# Editing a minibinder against NrdI

The target was the protein NrdI from the Terrabacteria group.

Target sequence: MLIVYASKTGNVERFVRKLPAPRLLRICTGEEEVSEPCVLLTYTTGLGQVPPEVERFARRNQTHIRAVAASGNRNWGSNYAKAADRLAASFGFKVIHKFELSGRTEDVTRFWEGVRALALPRA

Starting binder sequence: MSLTEQILRTLRLIREEEGEIDLMLPVEGEPGKVYAAEVTRREDGSLEIEIFSDDPELLTPERVARVARRVRDEVRYVREHLLNQ

Modelled complex:
């Protein structure tokens, strides 16, 4: 499963480097195109907003995106990792995980389990 | 949660990793209005602070500078006096 991610301050970058042998694509402009199923992993910015490059990528590639996850900070309360919820509301994506900052070991485990579950045939 | 508590909590989570501190600050005297602040540390140790609000009247250069100074001072205070205890 391809992991497509965006990172502004390094939190998401550090998180994906903890994954066991991932296939990665970093979003730079949001004009990147994919031709295979992927999981979209984003940071949250502003008052709980989706980064512009992430929104552009999602609009362009929505038929390939199987799920989303987001980094955030619990200091933001109801805006914690809200970029994932906004993407779900806008495009219908499934949210598989939210984590703080660069994530803990448990976040890596839970995220990767969620990604692997998407690769299984639906019954 | 106070500004001090938010900073201390976040710094304990990132420990020796570089990362951002995300803060929510209520506006004094204006109920329901808030600033959001994103704080990162540059390689030279200086702080980069970005201030957000959905109210344009909160984003005048003077108000943004005041909030940024408060955030900078509090981050320094927490690092120097609270984090290493």
């Amino acid at each position: 499963m391809l992991i497509v991610y965006a990172s502004k301050t390094g939190n998401v970058e550090r998180f994906v480097r903890k994954l066991p042998a991932p296939r990665l694509l970093r979003i730079c402009t949001g004009e990147e195109e994919v031709s295979e199923p992927c999981v979209l992993l984003t940071y949250t910015t502003g008052l709980g907003q989706v980064p512009p490059e992430v929104e552009r990528f999602a609009r362009r590639n929505q038929t390939h995106i199987r799920a989303v996850a987001a980094s955030g900070n619990r200091n933001w309360g109801s805006n914690y990792a809200k970029a994932a919820d906004r993407l779900a509301a806008s495009f219908g994506f499934k949210v598989i995980h939210k984590f703080e900052l660069s994530g803990r070991t448990e976040d890596v485990t839970r995220f990767w389990e969620g990604v692997r579950a998407l690769a299984l045939p639906r019954a | 949660m106070s500004l001090t508590e938010q900073i201390l909590r976040t710094l304990r989570l990132i420990r020796e990793e570089e990362g951002e501190i995300d803060l929510m600050l209520p506006v004094e005297g204006e109920p329901g209005k808030v600033y959001a602040a994103e704080v990162t540390r540059r390689e030279d140790g200086s702080l980069e602070i970005e201030i957000f609000s959905d109210d344009p009247e909160l984003l005048t250069p003077e108000r943004v500078a005041r909030v940024a100074r408060r955030v900078r001072d509090e981050v320094r205070y927490v690092r120097e006096h609270l984090l290493n205890q």

Every structure and binding outcome described here was computed, and none was measured in an experiment.

## 1. E20→H and F52→Y

The first step made E20→H and F52→Y, and the variant scored far below its parent, the starting design. The binder's loop residue E20 had hydrogen-bonded to target T9, while F52, on strand 3, had rested against target G46. The variant could not be placed reliably, so it was unclear whether losing the carboxylate or adding the hydroxyl mattered more.

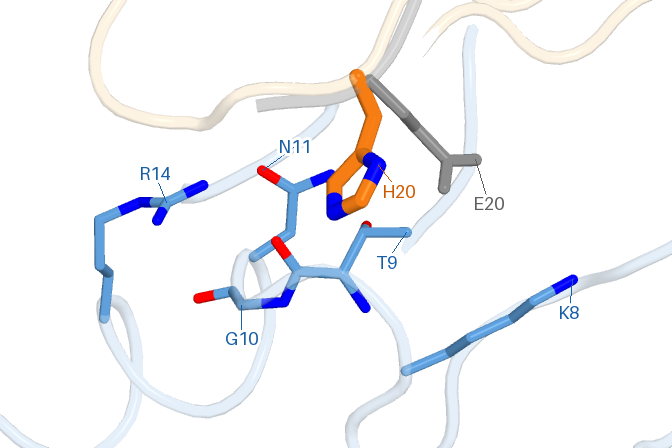
E20→H near target K8, T9, N11 and R14, with the old side chain gray, the new one orange and target residues blue. Dashes in these pictures mark polar contacts in a single prediction; the text goes by what most predictions agree on, which may be fewer bonds.

## 2. L13→F, E20→L, D22→G and L23→G

Together, L13→F, E20→L, D22→G and L23→G were predicted to impair binding. In the parent, L13 on helix 1 lay against target L101, and E20 bonded to target T9. On strand 1, D22 met target N73, N75 and W76, with L23 just brushing the last two. Adjacent glycines may have loosened that strand, but there was no dependable pose to check this against.

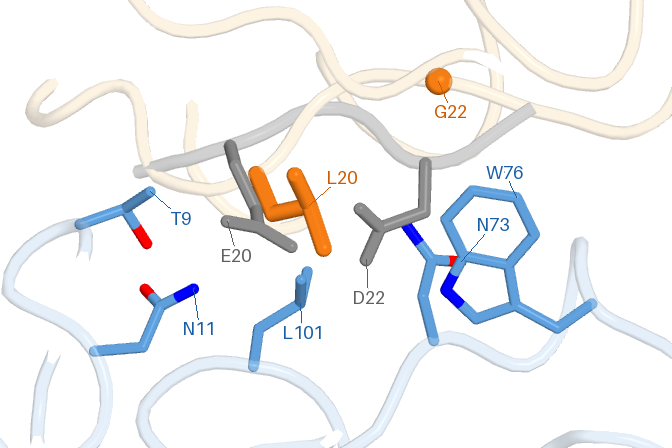
D22→G and E20→L near target T9, N11, N73 and W76.

## 3. E17→Q, E18→G, L25→Q and D54→L

The combination of E17→Q, E18→G, L25→Q and D54→L was expected to enhance affinity greatly, and it became the parent. On helix 1, Q17 kept the hydrogen bond E17 had made to target S102 and added bonds to the backbone of target E100 and S102. An amide can donate to backbone carbonyls, which a charged carboxylate cannot. On strand 1, Q25 bonded to target N75, where leucine had made no lasting contact. In the loops, L54 extended its contact from target L47 to Q49, while G18 gave up a backbone bond to target R14.

The pose also shifted. Binder D22 replaced E20 against target T9, the M24 backbone bonded to target W76, and binder R9 no longer sat near the like charge of target R74. No single edit could be credited.

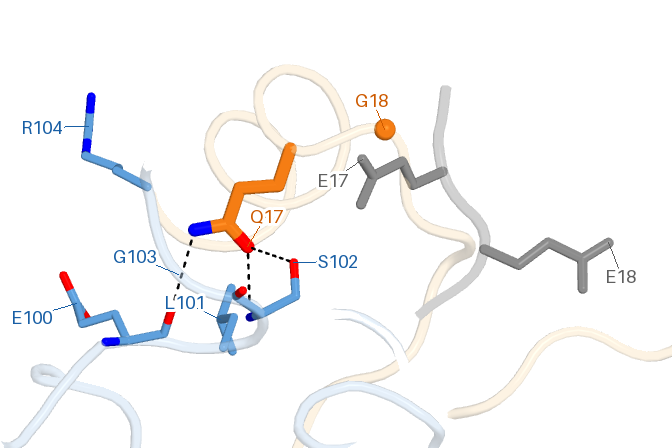
E17→Q and E18→G beside target residues E100 to R104.

## 4. T10→N, D22→S, M24→F and E50→D

With T10→N, D22→S, M24→F and E50→D, the design scored well below the new parent. On helix 1, N10 bonded to target N73, whereas T10 had bonded to N75. S22 lost the aspartate's hold on target T9 and its salt bridge to R14. F24 only grazed the target, losing methionine's packing against W76 and its backbone bonds to N73 and W76.

Binder R9 and Q25 lost hydrogen bonds too, and R9 again approached target R74. A new salt bridge from D50 to target K8 apparently could not compensate.

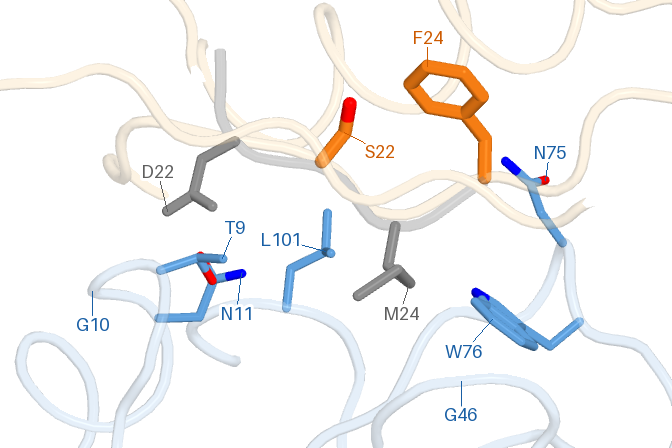
D22→S and M24→F among target T9, G46, N75 and W76.

## 5. L13→M and M24→L

Swapping two hydrophobic residues, L13→M and M24→L, was predicted to impair binding severely. M13 still met target L101 and also reached E100. L24 lay against target N75 and W76 but lacked the parent's backbone bonds, perhaps because the branched side chain seated strand 1 differently. Binder Q17 lost its bond to the target E100 backbone, though it gained one to G103, and R9 came close to target R74.

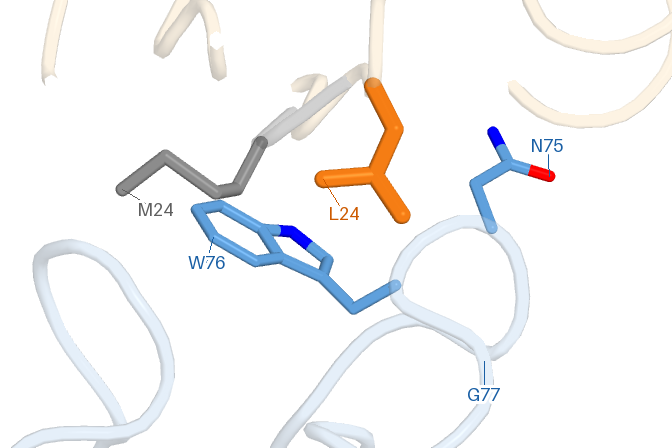
M24→L beside target N75, W76 and G77.

## 6. R9→P and L13→I

Two helix 1 edits, R9→P and L13→I, were expected to reduce affinity sharply. R9 had hydrogen-bonded to target N73 and N75 and formed a salt bridge with E100, while L13 covered target L101. Proline can make none of those side-chain bonds and tends to disrupt a helix. That was a plausible cause, although the variant had no trustworthy pose and the isoleucine was not tested alone.

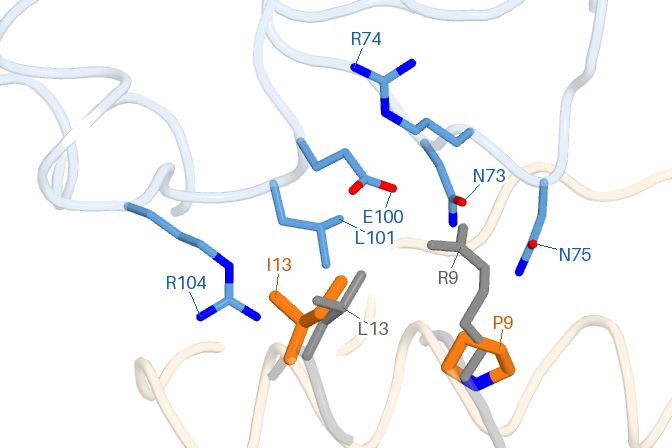
R9→P and L13→I near target N73, N75, E100 and L101.

## 7. I7→R, E16→L, Y35→F and E50→V

A variant carrying I7→R, E16→L, Y35→F and E50→V scored far below the parent. E16 on helix 1 had formed a salt bridge with target R104, which leucine cannot do. The others had been marginal: Y35 skimmed target W76, E50 skimmed target K8, and I7 made no stable contact. The binder's placement became uncertain, and either the missing charge pair or a disturbed fold could have contributed.

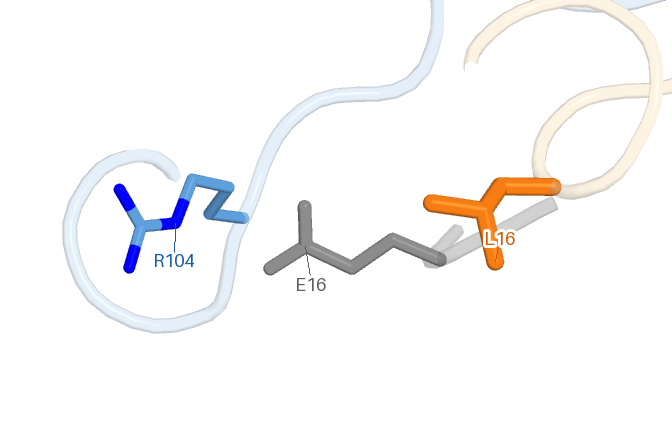
E16→L beside target R104.

## 8. E50→M and S53→A

E50→M and S53→A left predicted binding essentially unchanged, and the parent was kept. M50, on strand 3, lost the glutamate's faint contact with target K8. In the following loop, A53 brushed target L47 just as serine had. Both positions seemed peripheral.

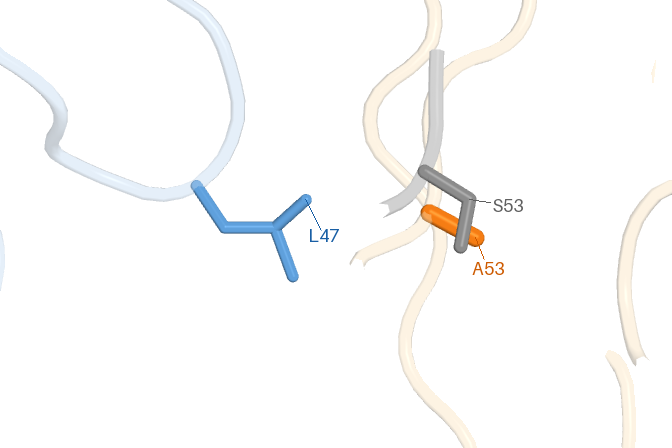
S53→A beside target L47.

## 9. M24→V, P26→M, E38→M and E50→D

Expected affinity fell steeply with M24→V, P26→M, E38→M and E50→D. V24 made only glancing contact with target N75 and W76, and M26 lost the proline's packing against both. On strand 2, M38 lay against target K8 and T45 but could not keep the glutamate's salt bridge to K8. D50 paired with that lysine instead, again without rescuing the design. Binder R9 lost its bond to target N75 and neared R74.

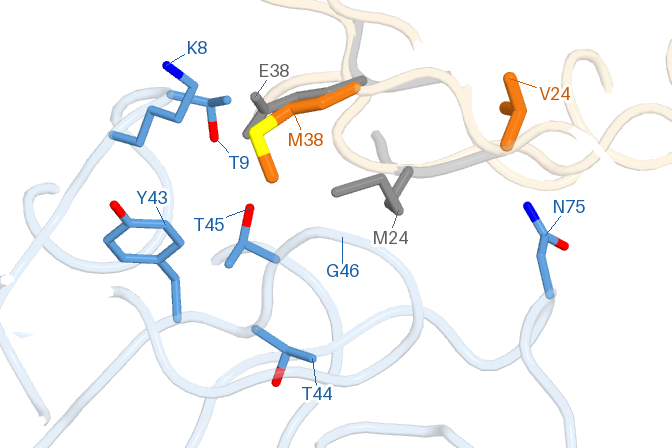
M24→V and E38→M among target K8, T9, T45, G46 and N75.

## 10. D22→Q and M24→E

The strand 1 pair D22→Q and M24→E scored far below the parent. Q22 hydrogen-bonded to the target T9 backbone and to R14, replacing the aspartate's salt bridge. E24 still lay against target W76 and gained a bond to the G46 backbone, but lost its own backbone bond to W76.

Burying a carboxylate in methionine's place may have cost more than the new bond returned. Helix 1 also suffered, as R9 lost target N73 and neared R74, and Q17 lost its bond to the target E100 backbone.

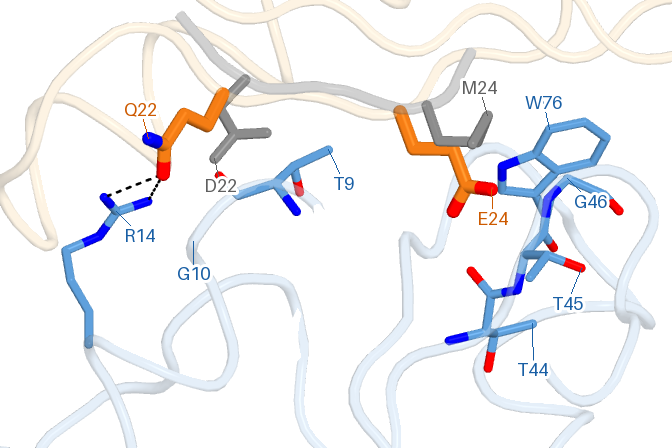
M24→E and D22→Q among target T9, R14, G46 and W76.

## 11. L13→V and P26→G

Shrinking two residues, L13→V and P26→G, was predicted to impair binding greatly. V13 still reached target L101, but G26 lost contact with target N75 and W76. Glycine lacks both the surface and the rigidity of proline's ring, and either might have mattered. Binder G18 and E20 gained backbone bonds to target S102 and N11, respectively, while Q17 lost its packing against S102 and D22 its bond to target T9.

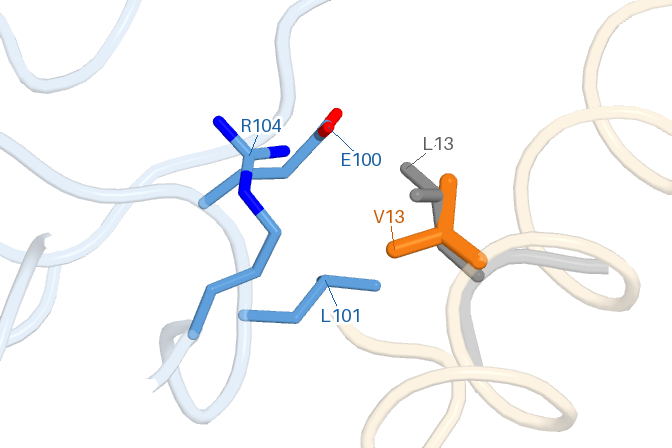
L13→V beside target E100, L101 and R104.

## 12. Q6→L and I7→M

Q6→L and I7→M, on helix 1, were expected to reduce affinity considerably. L6 kept the glutamine's backbone bond and packing with target N75, and position 7 still had no lasting target contact. The only loss was binder E38's packing against target K8, so the contacts did little to explain the drop.

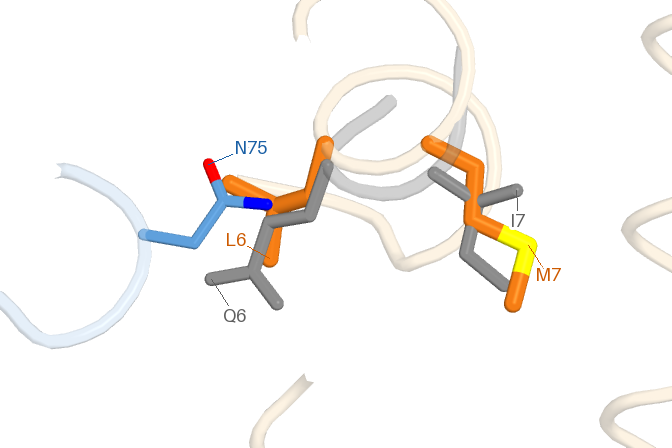
Q6→L and I7→M near target N75.

## 13. F52→M and R79→L

F52→M and R79→L scored above the parent and were carried forward. F52 had grazed target K8 and L47, and M52 grazed only L47. Position 79, on helix 2, made no steady contact with either side chain. Binder E38 lost its packing against target K8 here too, suggesting that this contact was dispensable. Nothing at the interface accounted for the gain.

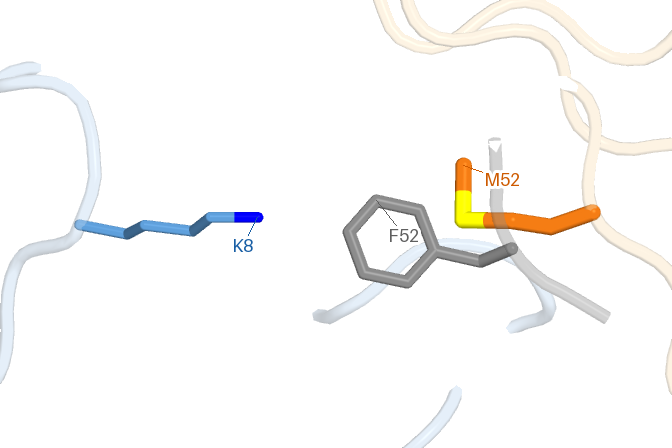
F52→M near target K8.

## 14. E16→H and S53→Q

Introducing E16→H and S53→Q was predicted to impair binding badly. E16 had paired with target R104, whereas S53 had only skimmed target L47. As in step 7, removing this acid coincided with an unreliable pose. The repetition suggested that the salt bridge mattered, though neither step isolated it.

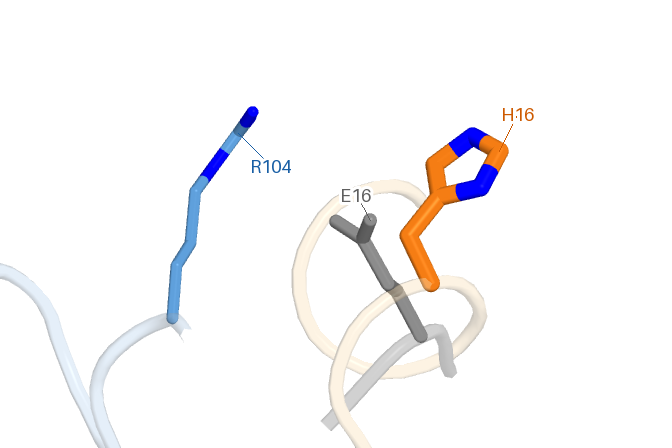
E16→H beside target R104.

## 15. P26→Y and A36→Y

Adding two aromatic rings, P26→Y and A36→Y, put the score far below the parent's. Y26 lost the proline's contact with target N75 and W76, as methionine and glycine had. On strand 2, Y36 kept alanine's contact with target W76 and also reached L47. Binder Q17 traded its bond to the target E100 backbone for bonds to S102 and G103, and R9 approached target R74. The larger residues may have shifted the binder's seating.

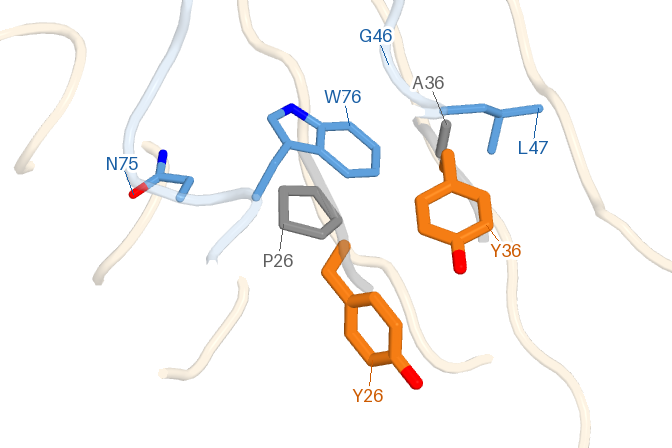
A36→Y and P26→Y among target G46, L47, N75 and W76.

## 16. D22→N and E48→D

The conservative edits D22→N and E48→D were predicted to improve binding, and both entered the parent. By this point D22 simply rested against target T9, and N22 did the same. Position 48, on strand 3, had no stable target contact before or after. Asparagine keeps aspartate's shape and may be cheaper to bury, but the contacts offered no explanation, and the two edits were not separated.

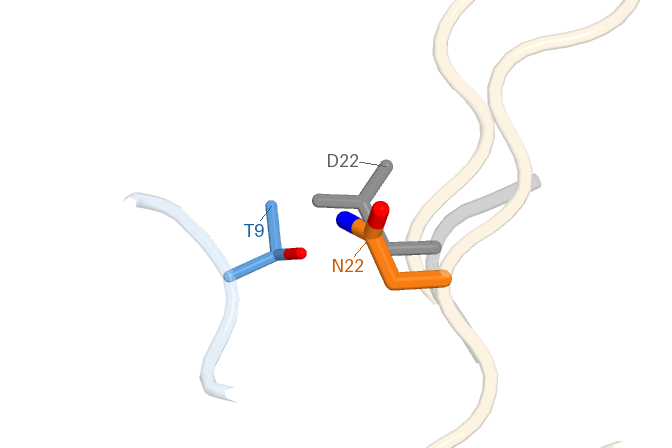
D22→N beside target T9.

## 17. Q17→H and M24→R

Q17→H together with M24→R was expected to reduce affinity drastically. Q17 had bonded to the backbone of target E100 and S102 and lain against S102 and G103. M24 had nestled against target G46 and W76, with a backbone bond to W76. Histidine may have lacked the amide's reach, and arginine brought charge to a largely nonpolar contact, but the pose was too uncertain to confirm either idea.

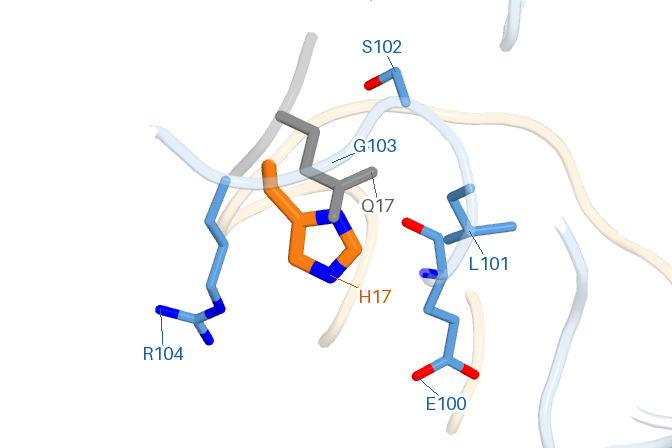
Q17→H beside target residues E100 to R104.

## The resulting design

The best design came from step 16 and scored far above the start, with a confidently modelled interface. It carried E17→Q, E18→G, D22→N, L25→Q, E48→D, F52→M, D54→L and R79→L.

Final binder sequence: MSLTEQILRTLRLIREQGGEINLMQPVEGEPGKVYAAEVTRREDGSLDIEIMSLDPELLTPERVARVARRVRDEVRYVLEHLLNQ

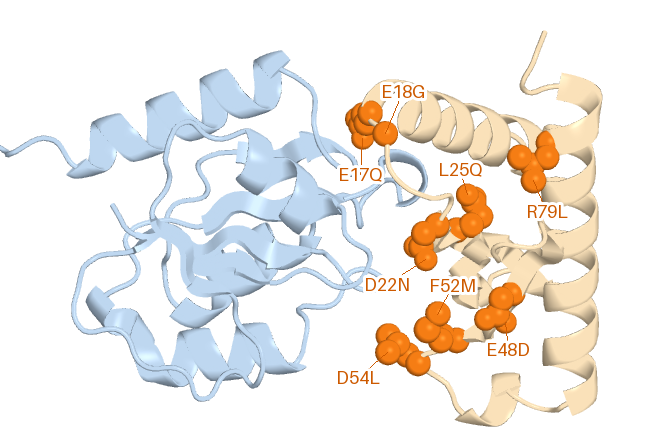
The final complex, with the target pale blue, the binder pale orange and side chains that differ from the start as orange spheres.

## What NrdI wants from a binder

The predictions favored hydrogen-bonding side chains around target N73 and N75, supplied by binder R9, T10 and Q25, with Q6 bonding through its backbone. Along the rest of helix 1, they favored leucine at 13 against target L101 and glutamine at 17 against the backbone of target E100 and S102. The retained charge pairs joined binder R9 to target E100, binder E16 to target R104, and binder E38 to target K8.

Around target G46, L47 and W76, the models preferred nonpolar residues: a flexible methionine at 24, proline at 26, alanine at 36 and leucine at 54. A compact asparagine at 22 suited target T9.

The predictions disfavored variants that replaced L13, M24 or P26, removed the acid at 16, put proline in helix 1, or left binder R9 near target R74. An extra salt bridge from position 50 did not offset losses elsewhere. Because every step combined edits, these preferences remain inferences about each position.